The target is a DUF4440 domain-containing protein from Exiguobacterium, and the sequence used here may be just one domain of it. The binding site spans strands, loops and a little helix, mixing hydrophobic side chains with polar ones. The binder is a nanobody, numbered sequentially along its chain rather than by an antibody scheme.

Target sequence: METINLKQLSDERAALQVKGDLDAMRGIMHDEFRYVDSSGRQFDKETFLDQFVDPASVQWITQETVTFDETVAGEIALVQLLLEERFILGTNAYEGRFWVLHVYVKQEDTWLWQGGQSTMIHEV

Starting nanobody: EVQLQASGGGLVQAGGSLRLSCAASRSLSSFFAMGWYRQAPGKQRELVASIQNDGRKNYPDSVKGRFAISRDNAENTVYLQMNSLKPEDTAVYYCNTVTFKGEDFWGQGTQVTVSS

Computed backbone of the complex, before any changes:
């Protein structure tokens, strides 16, 4: 089995985030996961889960992949997404559009989410 | 730990304008969103305007086209320009911020009274 469907993995990642499924999300993340959010804050695996997956911190309504581009180089894949997101933060619902670069790595025949960085698209 | 100081309220005739200001004790870049809410006697507090850090603005239909939210990052201040005011806009107006962690902070209210 040599074919990887990174689009399907990326969609599953988004779905897990919307469900707030901490255990399942942890299972697809590399132990040395690293992320930089759109405000410039840095996260490791557990702090990312706490801030962006745990429903106590944010409740995702939708996370929709508008565009998807990938480059696979051996055991590393780069995925660039245009995401449209709706979520509840604190008292109110918000939405945003993000250019996102994600990195996946193959480890022991399994592809894991290694990290990424988000850039918020600002309205003019 | 975030302090918000709202000002600019007052008495105005129907059809008039007011500009509310909300000064924050921290850089506006530290918040995900800022907004204005209002509460009239006997009513629930309602959103009047919000602005996200990406510049997206949101207004309920009752004020859309009449109210405009803006911010000045250099002054750490959020504004609400209220035009074509109606008696039903009479309320205490509150500014609010939310952090990226979902923590809400509220300012003291400022009274806006619109006379017919």
């Amino acid at each position: 089995m040599e074919t990887i469907n990174l689009k399907q993995l990326s969609d599953e990642r988004a779905a897990l985030q919307v469900k707030g499924d901490l255990d399942a999300m942890r299972g697809i993340m590399h132990d040395e996961f690293r992320y930089v959010d759109s405000s410039g804050r840095q996260f490791d695996k557990e702090t990312f889960l706490d801030q962006f997956v745990d429903p106590a911190s944010v409740q995702w309504i939708t996370q929709e992949t508008v565009t998807f581009d990938e480059t696979v180089a051996g055991e590393i894949a780069l995925v660039q997404l245009l995401l449209e997101e709706r979520f509840i933060l604190g008292t109110n619902a918000y939405e945003g559009r993000f250019w996102v670069l994600h990195v996946y790595v193959k480890q022991e025949d399994t592809w894991l989410w290694q990290g990424g960085q988000s850039t918020m698209i600002h309205e003019v | 730990e975030v302090q918000l100081q709202a000002s600019g309220g007052g008495l105005v005739q129907a059809g008039g304008s007011l500009r509310l200001s909300c000064a924050a004790s921290r850089s506006l870049s530290s918040f995900f969103a800022m907004g204005w809410y209002r509460q009239a006697p006997g009513k629930q507090r309602e959103l009047v305007a919000s602005i996200q850090n990406d510049g997206r603005k949101n207004y309920p239909d009752s004020v859309k086209g009449r109210f405009a939210i803006s911010r000045d990052n250099a002054e750490n201040t959020v504004y609400l320009q209220m035009n074509s005011l109606k008696p039903e806009d009479t309320a205490v107006y509150y500014c609010n911020t939310v952090t990226f962690k979902g923590e809400d902070f509220w300012g003291q209210g400022t009274q806006v009274t619109v006379s017919s």

Every structure here, and every verdict on whether binding rises, falls or holds, comes from computation rather than experiment. Each mutant is built on the best design so far and compared with it.

The first mutant combines F32I, R56S and T99I, and is predicted to be deleterious. In the starting nanobody, F32 in CDR1 rests against target F87, L89 and Y94, R56 in CDR2 forms a salt bridge with target E123, and T99 in CDR3 only grazes target L89. The mutant has no reliable pose. Losing the ring or the charge could be costly, but the effects cannot be separated.

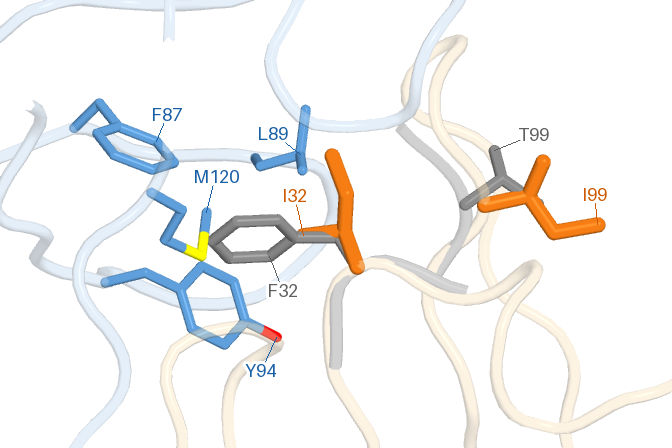
F32I and T99I, overlaid on the earlier pose near target F87, L89, Y94 and M120, with old side chains gray, new ones orange and target residues blue. Dashes in these pictures mark polar contacts in a single prediction; only those that persist from model to model count as bonds in the text.

F32Y with G102S also lowers predicted affinity. Tyrosine adds a hydroxyl at the hydrophobic patch, while serine adds a side chain where CDR3 brushes target L89 and G90. The model cannot place this mutant with confidence, so its contacts are unknown.

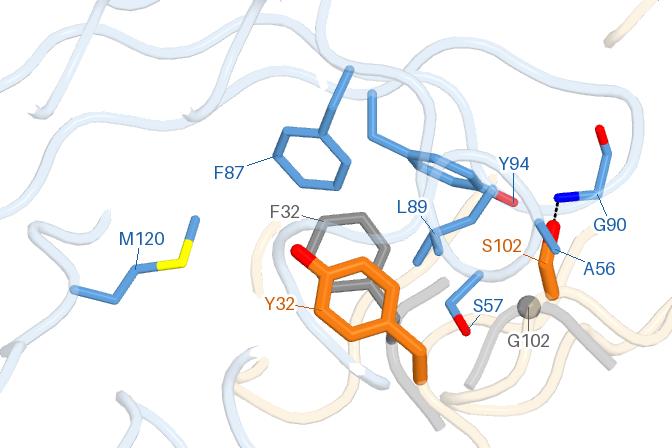
F32Y and G102S with target F87, L89, G90 and Y94.

V98Q, in CDR3, is predicted to be deleterious. Valine sits against target L89 and Y94, and no dependable pose emerges with glutamine. A longer, polar side chain probably suits these greasy neighbours poorly.

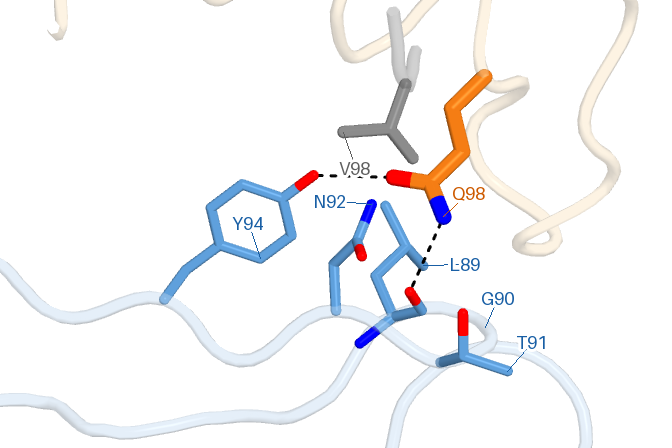
V98Q with target L89, N92 and Y94.

Pairing F32Y with A33S gives lower predicted affinity. Both CDR1 residues originally touch target Y94, and each substitution adds a hydroxyl. Polar groups can be costly to bury, though the uncertain pose leaves that a guess.

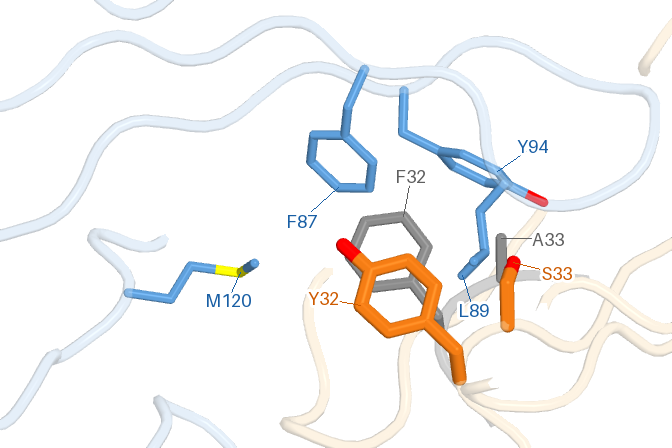
F32Y and A33S with target F87, L89 and Y94.

With F100Y and G102P, predicted affinity falls sharply. F100 in CDR3 lies against target S39 and R41, and the nearby glycine allows backbone shapes that proline forbids. A distorted loop is plausible, but there is no trustworthy pose, and the tyrosine may share the blame.

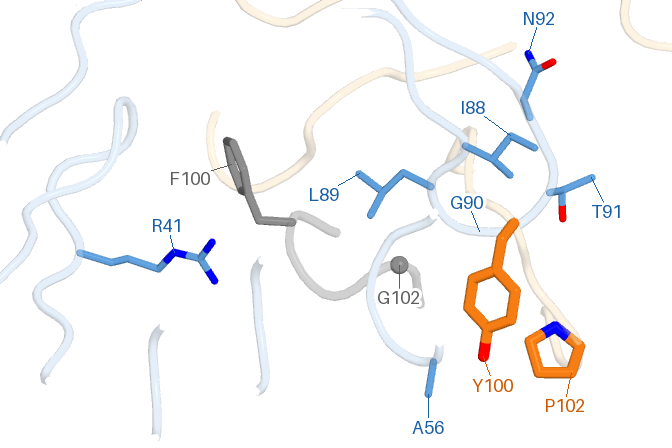
F100Y and G102P, overlaid on the earlier pose near target R41, L89 and G90.

F32Y alone is predicted to be neutral. The ring keeps its contacts with target F87, L89 and Y94, reaches M120 and hydrogen-bonds to the backbone of E95. Meanwhile, binder R56 loses its own bond to that backbone, so the changes may cancel. This suggests that G102S and A33S were the trouble in the earlier pairs, alone or in combination with tyrosine. The design keeps F32.

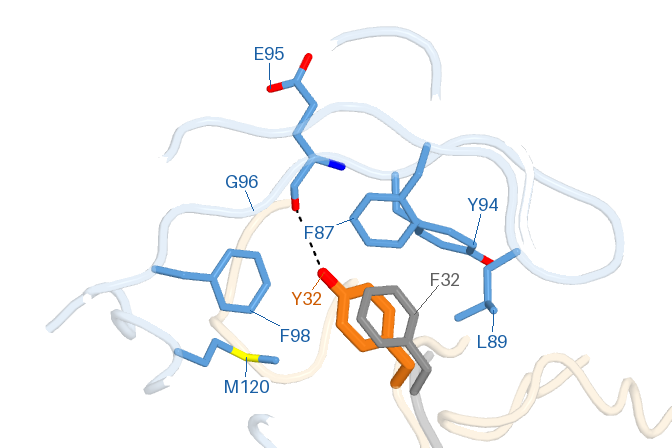
F32Y with target F87, L89, Y94, E95 and M120.

For K101D plus D104A, both in CDR3, the prediction is deleterious. K101 has only glancing contacts, including target R41 and Q51, whereas D104 lies against target G90 and T91 and hydrogen-bonds to T91 and its backbone. The mutant's placement is unresolved. Alanine cannot make side-chain hydrogen bonds, though the charge reversal at 101 could matter too.

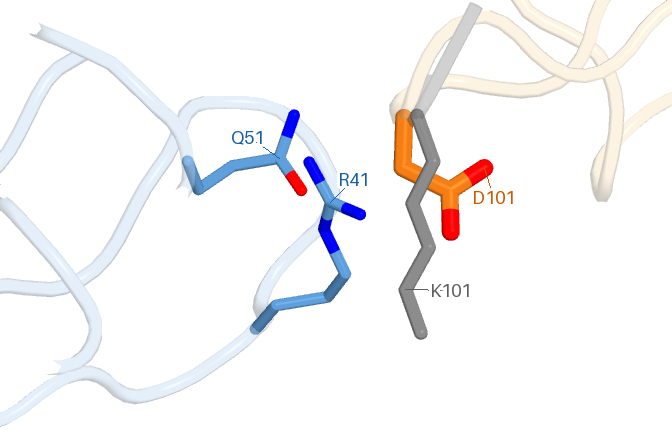
K101D with target R41 and Q51.

F100D lowers predicted affinity and leaves no convincing pose. Aspartate might seem a natural partner for target R41, but the broad face that phenylalanine offers to R41 and S39 appears to be worth more than an opposite charge.

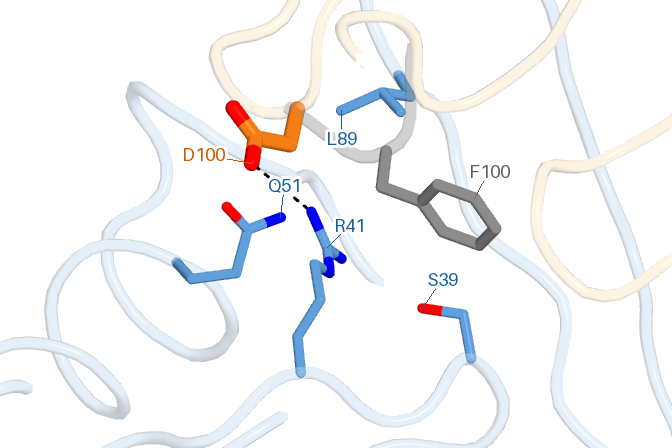
F100D with target S39, R41, Q51 and L89.

R56T together with V98I is predicted to be deleterious. Threonine cannot reproduce the arginine's salt bridge to target E123, and isoleucine adds bulk beside target L89 and Y94. With the binding geometry uncertain, either could be responsible.

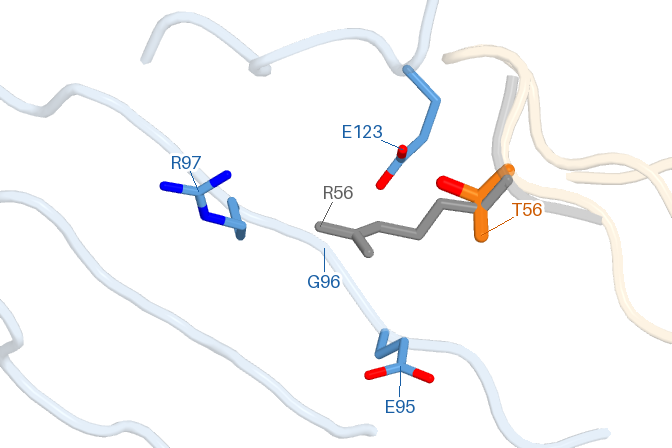
R56T, overlaid on the earlier pose near target E95 and E123.

Predicted affinity is lower for D54E, R56F and T99I. D54 in CDR2 touches target M120 and H122 and shares a backbone hydrogen bond with E123. This mutant lengthens it, removes the neighbouring salt bridge and alters a marginal CDR3 contact. No credible pose remains to single out a cause.

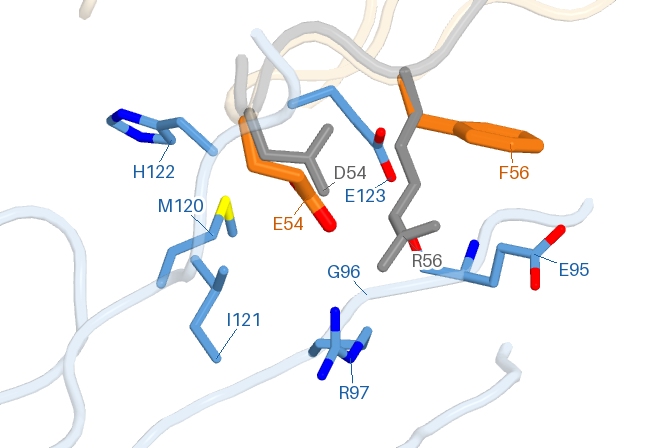
D54E and R56F, overlaid on the earlier pose near target E95, M120, H122 and E123.

M34S with N53F is predicted to be beneficial. Position 34 has no consistent target contact before or after. Position 53 in CDR2 still meets target M120, now with an aromatic ring, a good match for methionine. Framework W106 also gains contact with target T91. The ring is the likelier contributor, although neither substitution is tested alone, and both enter the best design so far.

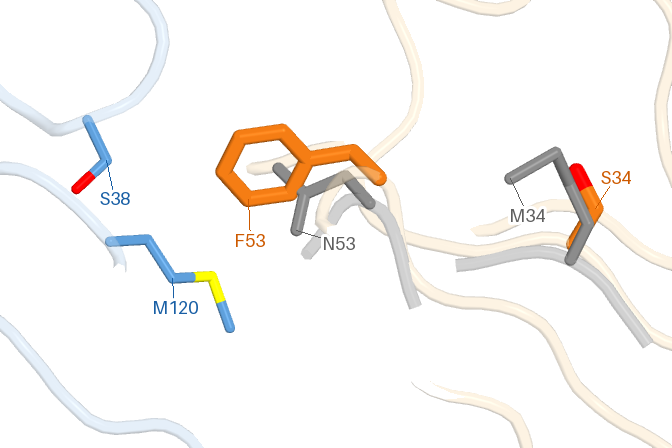
N53F and M34S with target S38 and M120.

On this background, D54W, R56K and F100S are predicted to be strongly deleterious. Before the change, D54 touches target M120 and H122, R56 forms salt bridges with target E95 and E123, and F100 covers target S39 and R41. The model finds no firm arrangement afterwards. Crowding at 54, shorter reach at 56 and the missing ring at 100 are all candidates.

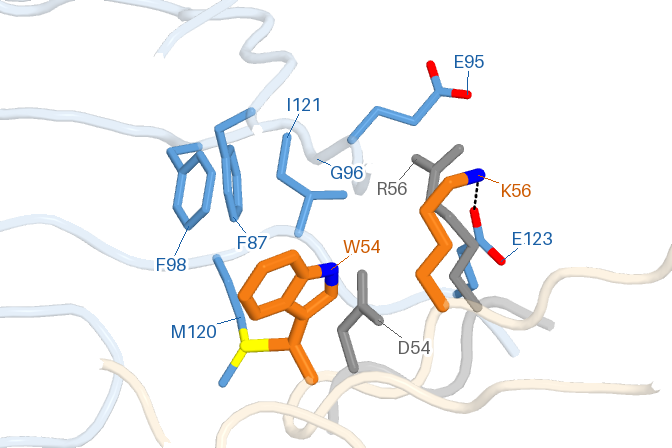
D54W and R56K with target E95, M120 and E123.

Q52L, in CDR2, leaves predicted affinity about the same. Glutamine touches target Y94 and hydrogen-bonds to the E95 backbone, while leucine leans on target M120 instead. Binder Y37 and N96 gain contacts with target N92, but binder D54 loses its packing with M120 and R56 its packing with E95. It looks like an even trade, and Q52 stays for now.

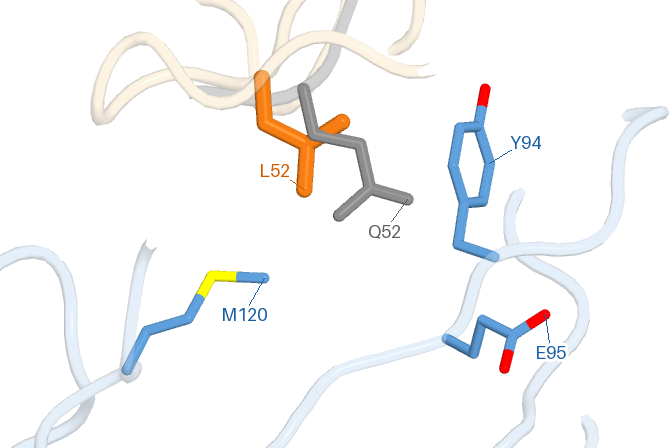
Q52L with target Y94, E95 and M120.

A33I brings a large drop in predicted affinity. The alanine's methyl group sits against target Y94, and the isoleucine mutant cannot be placed reliably. There is probably too little room for a branched side chain, even a hydrophobic one.

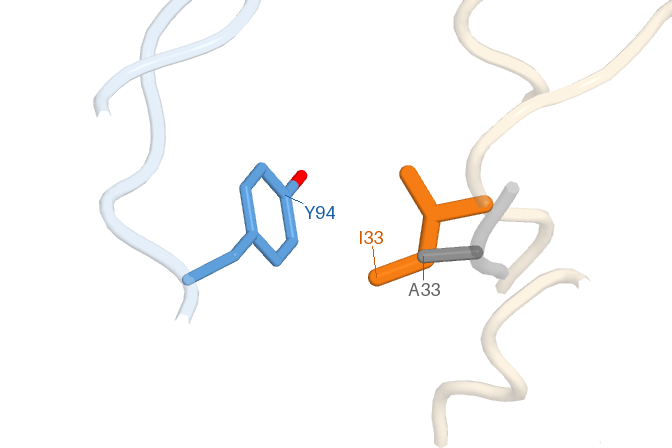
A33I with target Y94.

The combination of A33G and Q52I is predicted to be deleterious, and its pose is uncertain. Glycine removes the methyl that meets target Y94, and isoleucine gives up the glutamine's hydrogen bond to target E95. Since leucine loses that bond harmlessly, the missing methyl or the shape of isoleucine is the more likely problem.

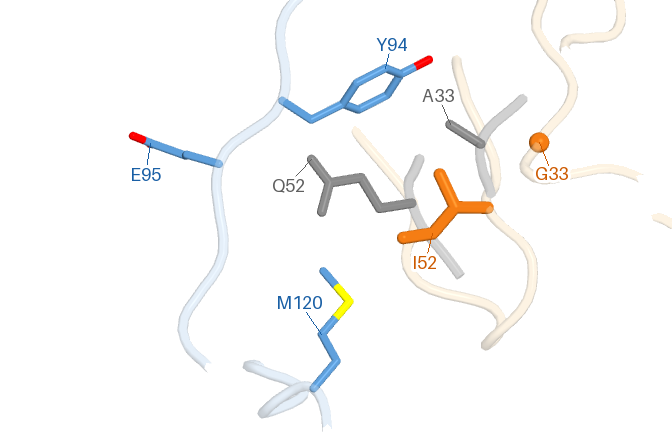
Q52I and A33G with target Y94, E95 and M120.

Q52L, R56F and E103K together give much higher predicted affinity. L52 again exchanges target Y94 and E95 for M120. F56 abandons the salt bridges to target E95 and E123 and settles against H122, while position 103 in CDR3 has no lasting contact in either form. Elsewhere, binder Y37 touches and hydrogen-bonds to target N92 and F53 reaches target S39, although D54 loses contact with M120 and W106 its packing with T91.

Q52L was neutral alone, so the gain presumably needs one or both of its partners. A more hydrophobic CDR2 around target M120 and H122 is a reasonable explanation, but R56F appeared earlier in a deleterious mutant, so context seems to matter. All three substitutions are carried forward.

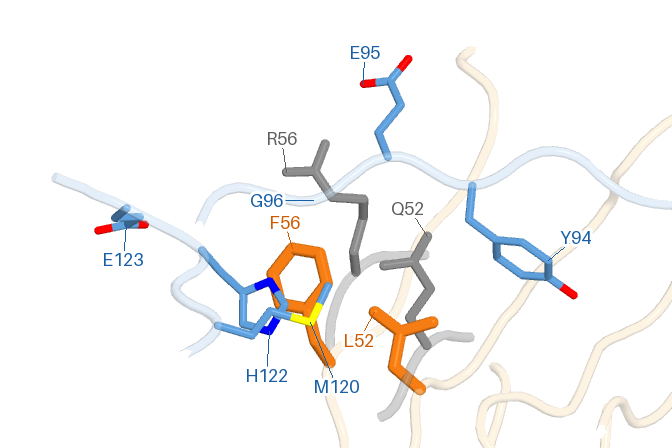
Q52L and R56F with target Y94, E95, M120, H122 and E123.

D104Y is predicted to be strongly deleterious. Tyrosine still lies against target G90 and T91, but the aspartate's hydrogen bonds to T91 and its backbone disappear, as does the packing of binder Y37 with target N92. This target loop seems to need a short hydrogen-bonding partner more than extra surface.

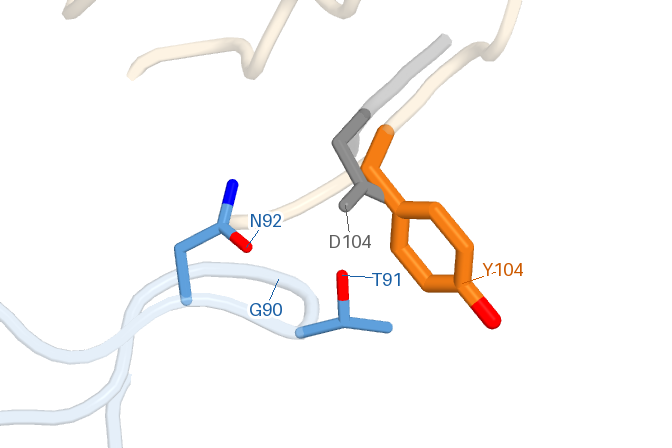
D104Y with target G90, T91 and N92.

F53W is predicted to be beneficial and is kept. Tryptophan meets the same target residues as phenylalanine: S38, S39 and M120. The contacts alone do not explain the gain, though the larger ring may cover them more fully.

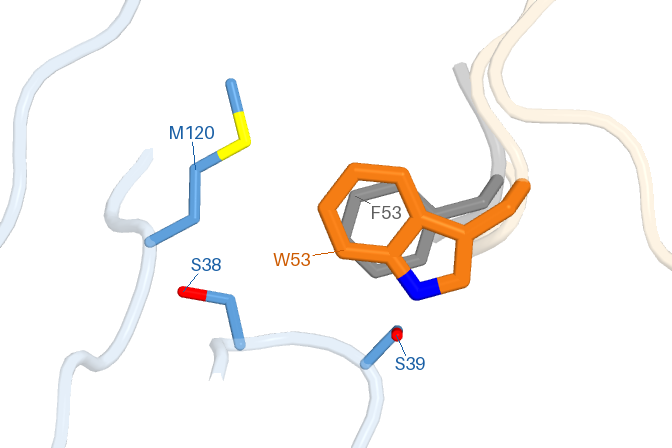
F53W with target S38, S39 and M120.

That mutant is the best design overall, carrying M34S, Q52L, N53W, R56F and E103K. Its modelled interface is confident, and its predicted affinity is much higher than the starting nanobody's.

Final nanobody: EVQLQASGGGLVQAGGSLRLSCAASRSLSSFFASGWYRQAPGKQRELVASILWDGFKNYPDSVKGRFAISRDNAENTVYLQMNSLKPEDTAVYYCNTVTFKGKDFWGQGTQVTVSS

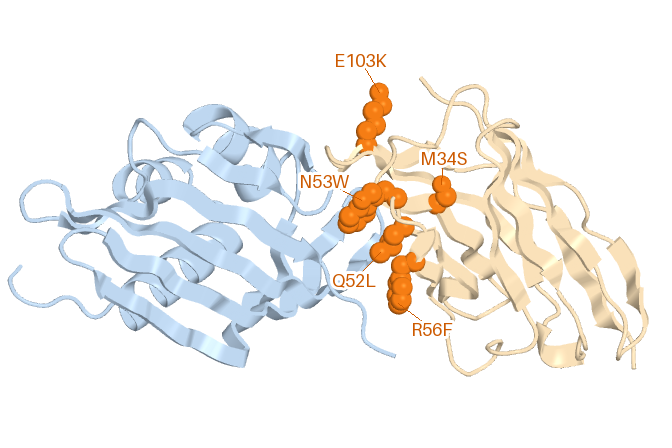
The final complex, with the target pale blue, the binder pale orange and side chains that differ from the start as orange spheres.

Against this target, the predictions favor a close hydrophobic fit over its F87, L89 and Y94. The binder supplies that with an aromatic ring at 32, alanine at 33 and valine at 98. In CDR2, they favor a large aromatic at 53 over target S38, S39 and M120, and the best combination adds leucine at 52 against M120 and phenylalanine at 56 against H122. The original salt bridge from 56 is dispensable in that setting.

Around these contacts, the favored design keeps F100 against target S39 and R41, and D104 hydrogen-bonded to target T91. Its other polar links are binder D54 to target H122, Y37 and N96 to N92, W106 to T91, K101 to D50, and the G102 backbone to G90, though their separate contributions are untested. The predictions argue against bulk at 33, glutamine at 98, aspartate at 100 and giving up the hydrogen bonds at 104. Replacing G102 also looks risky, although it was only tried alongside other substitutions.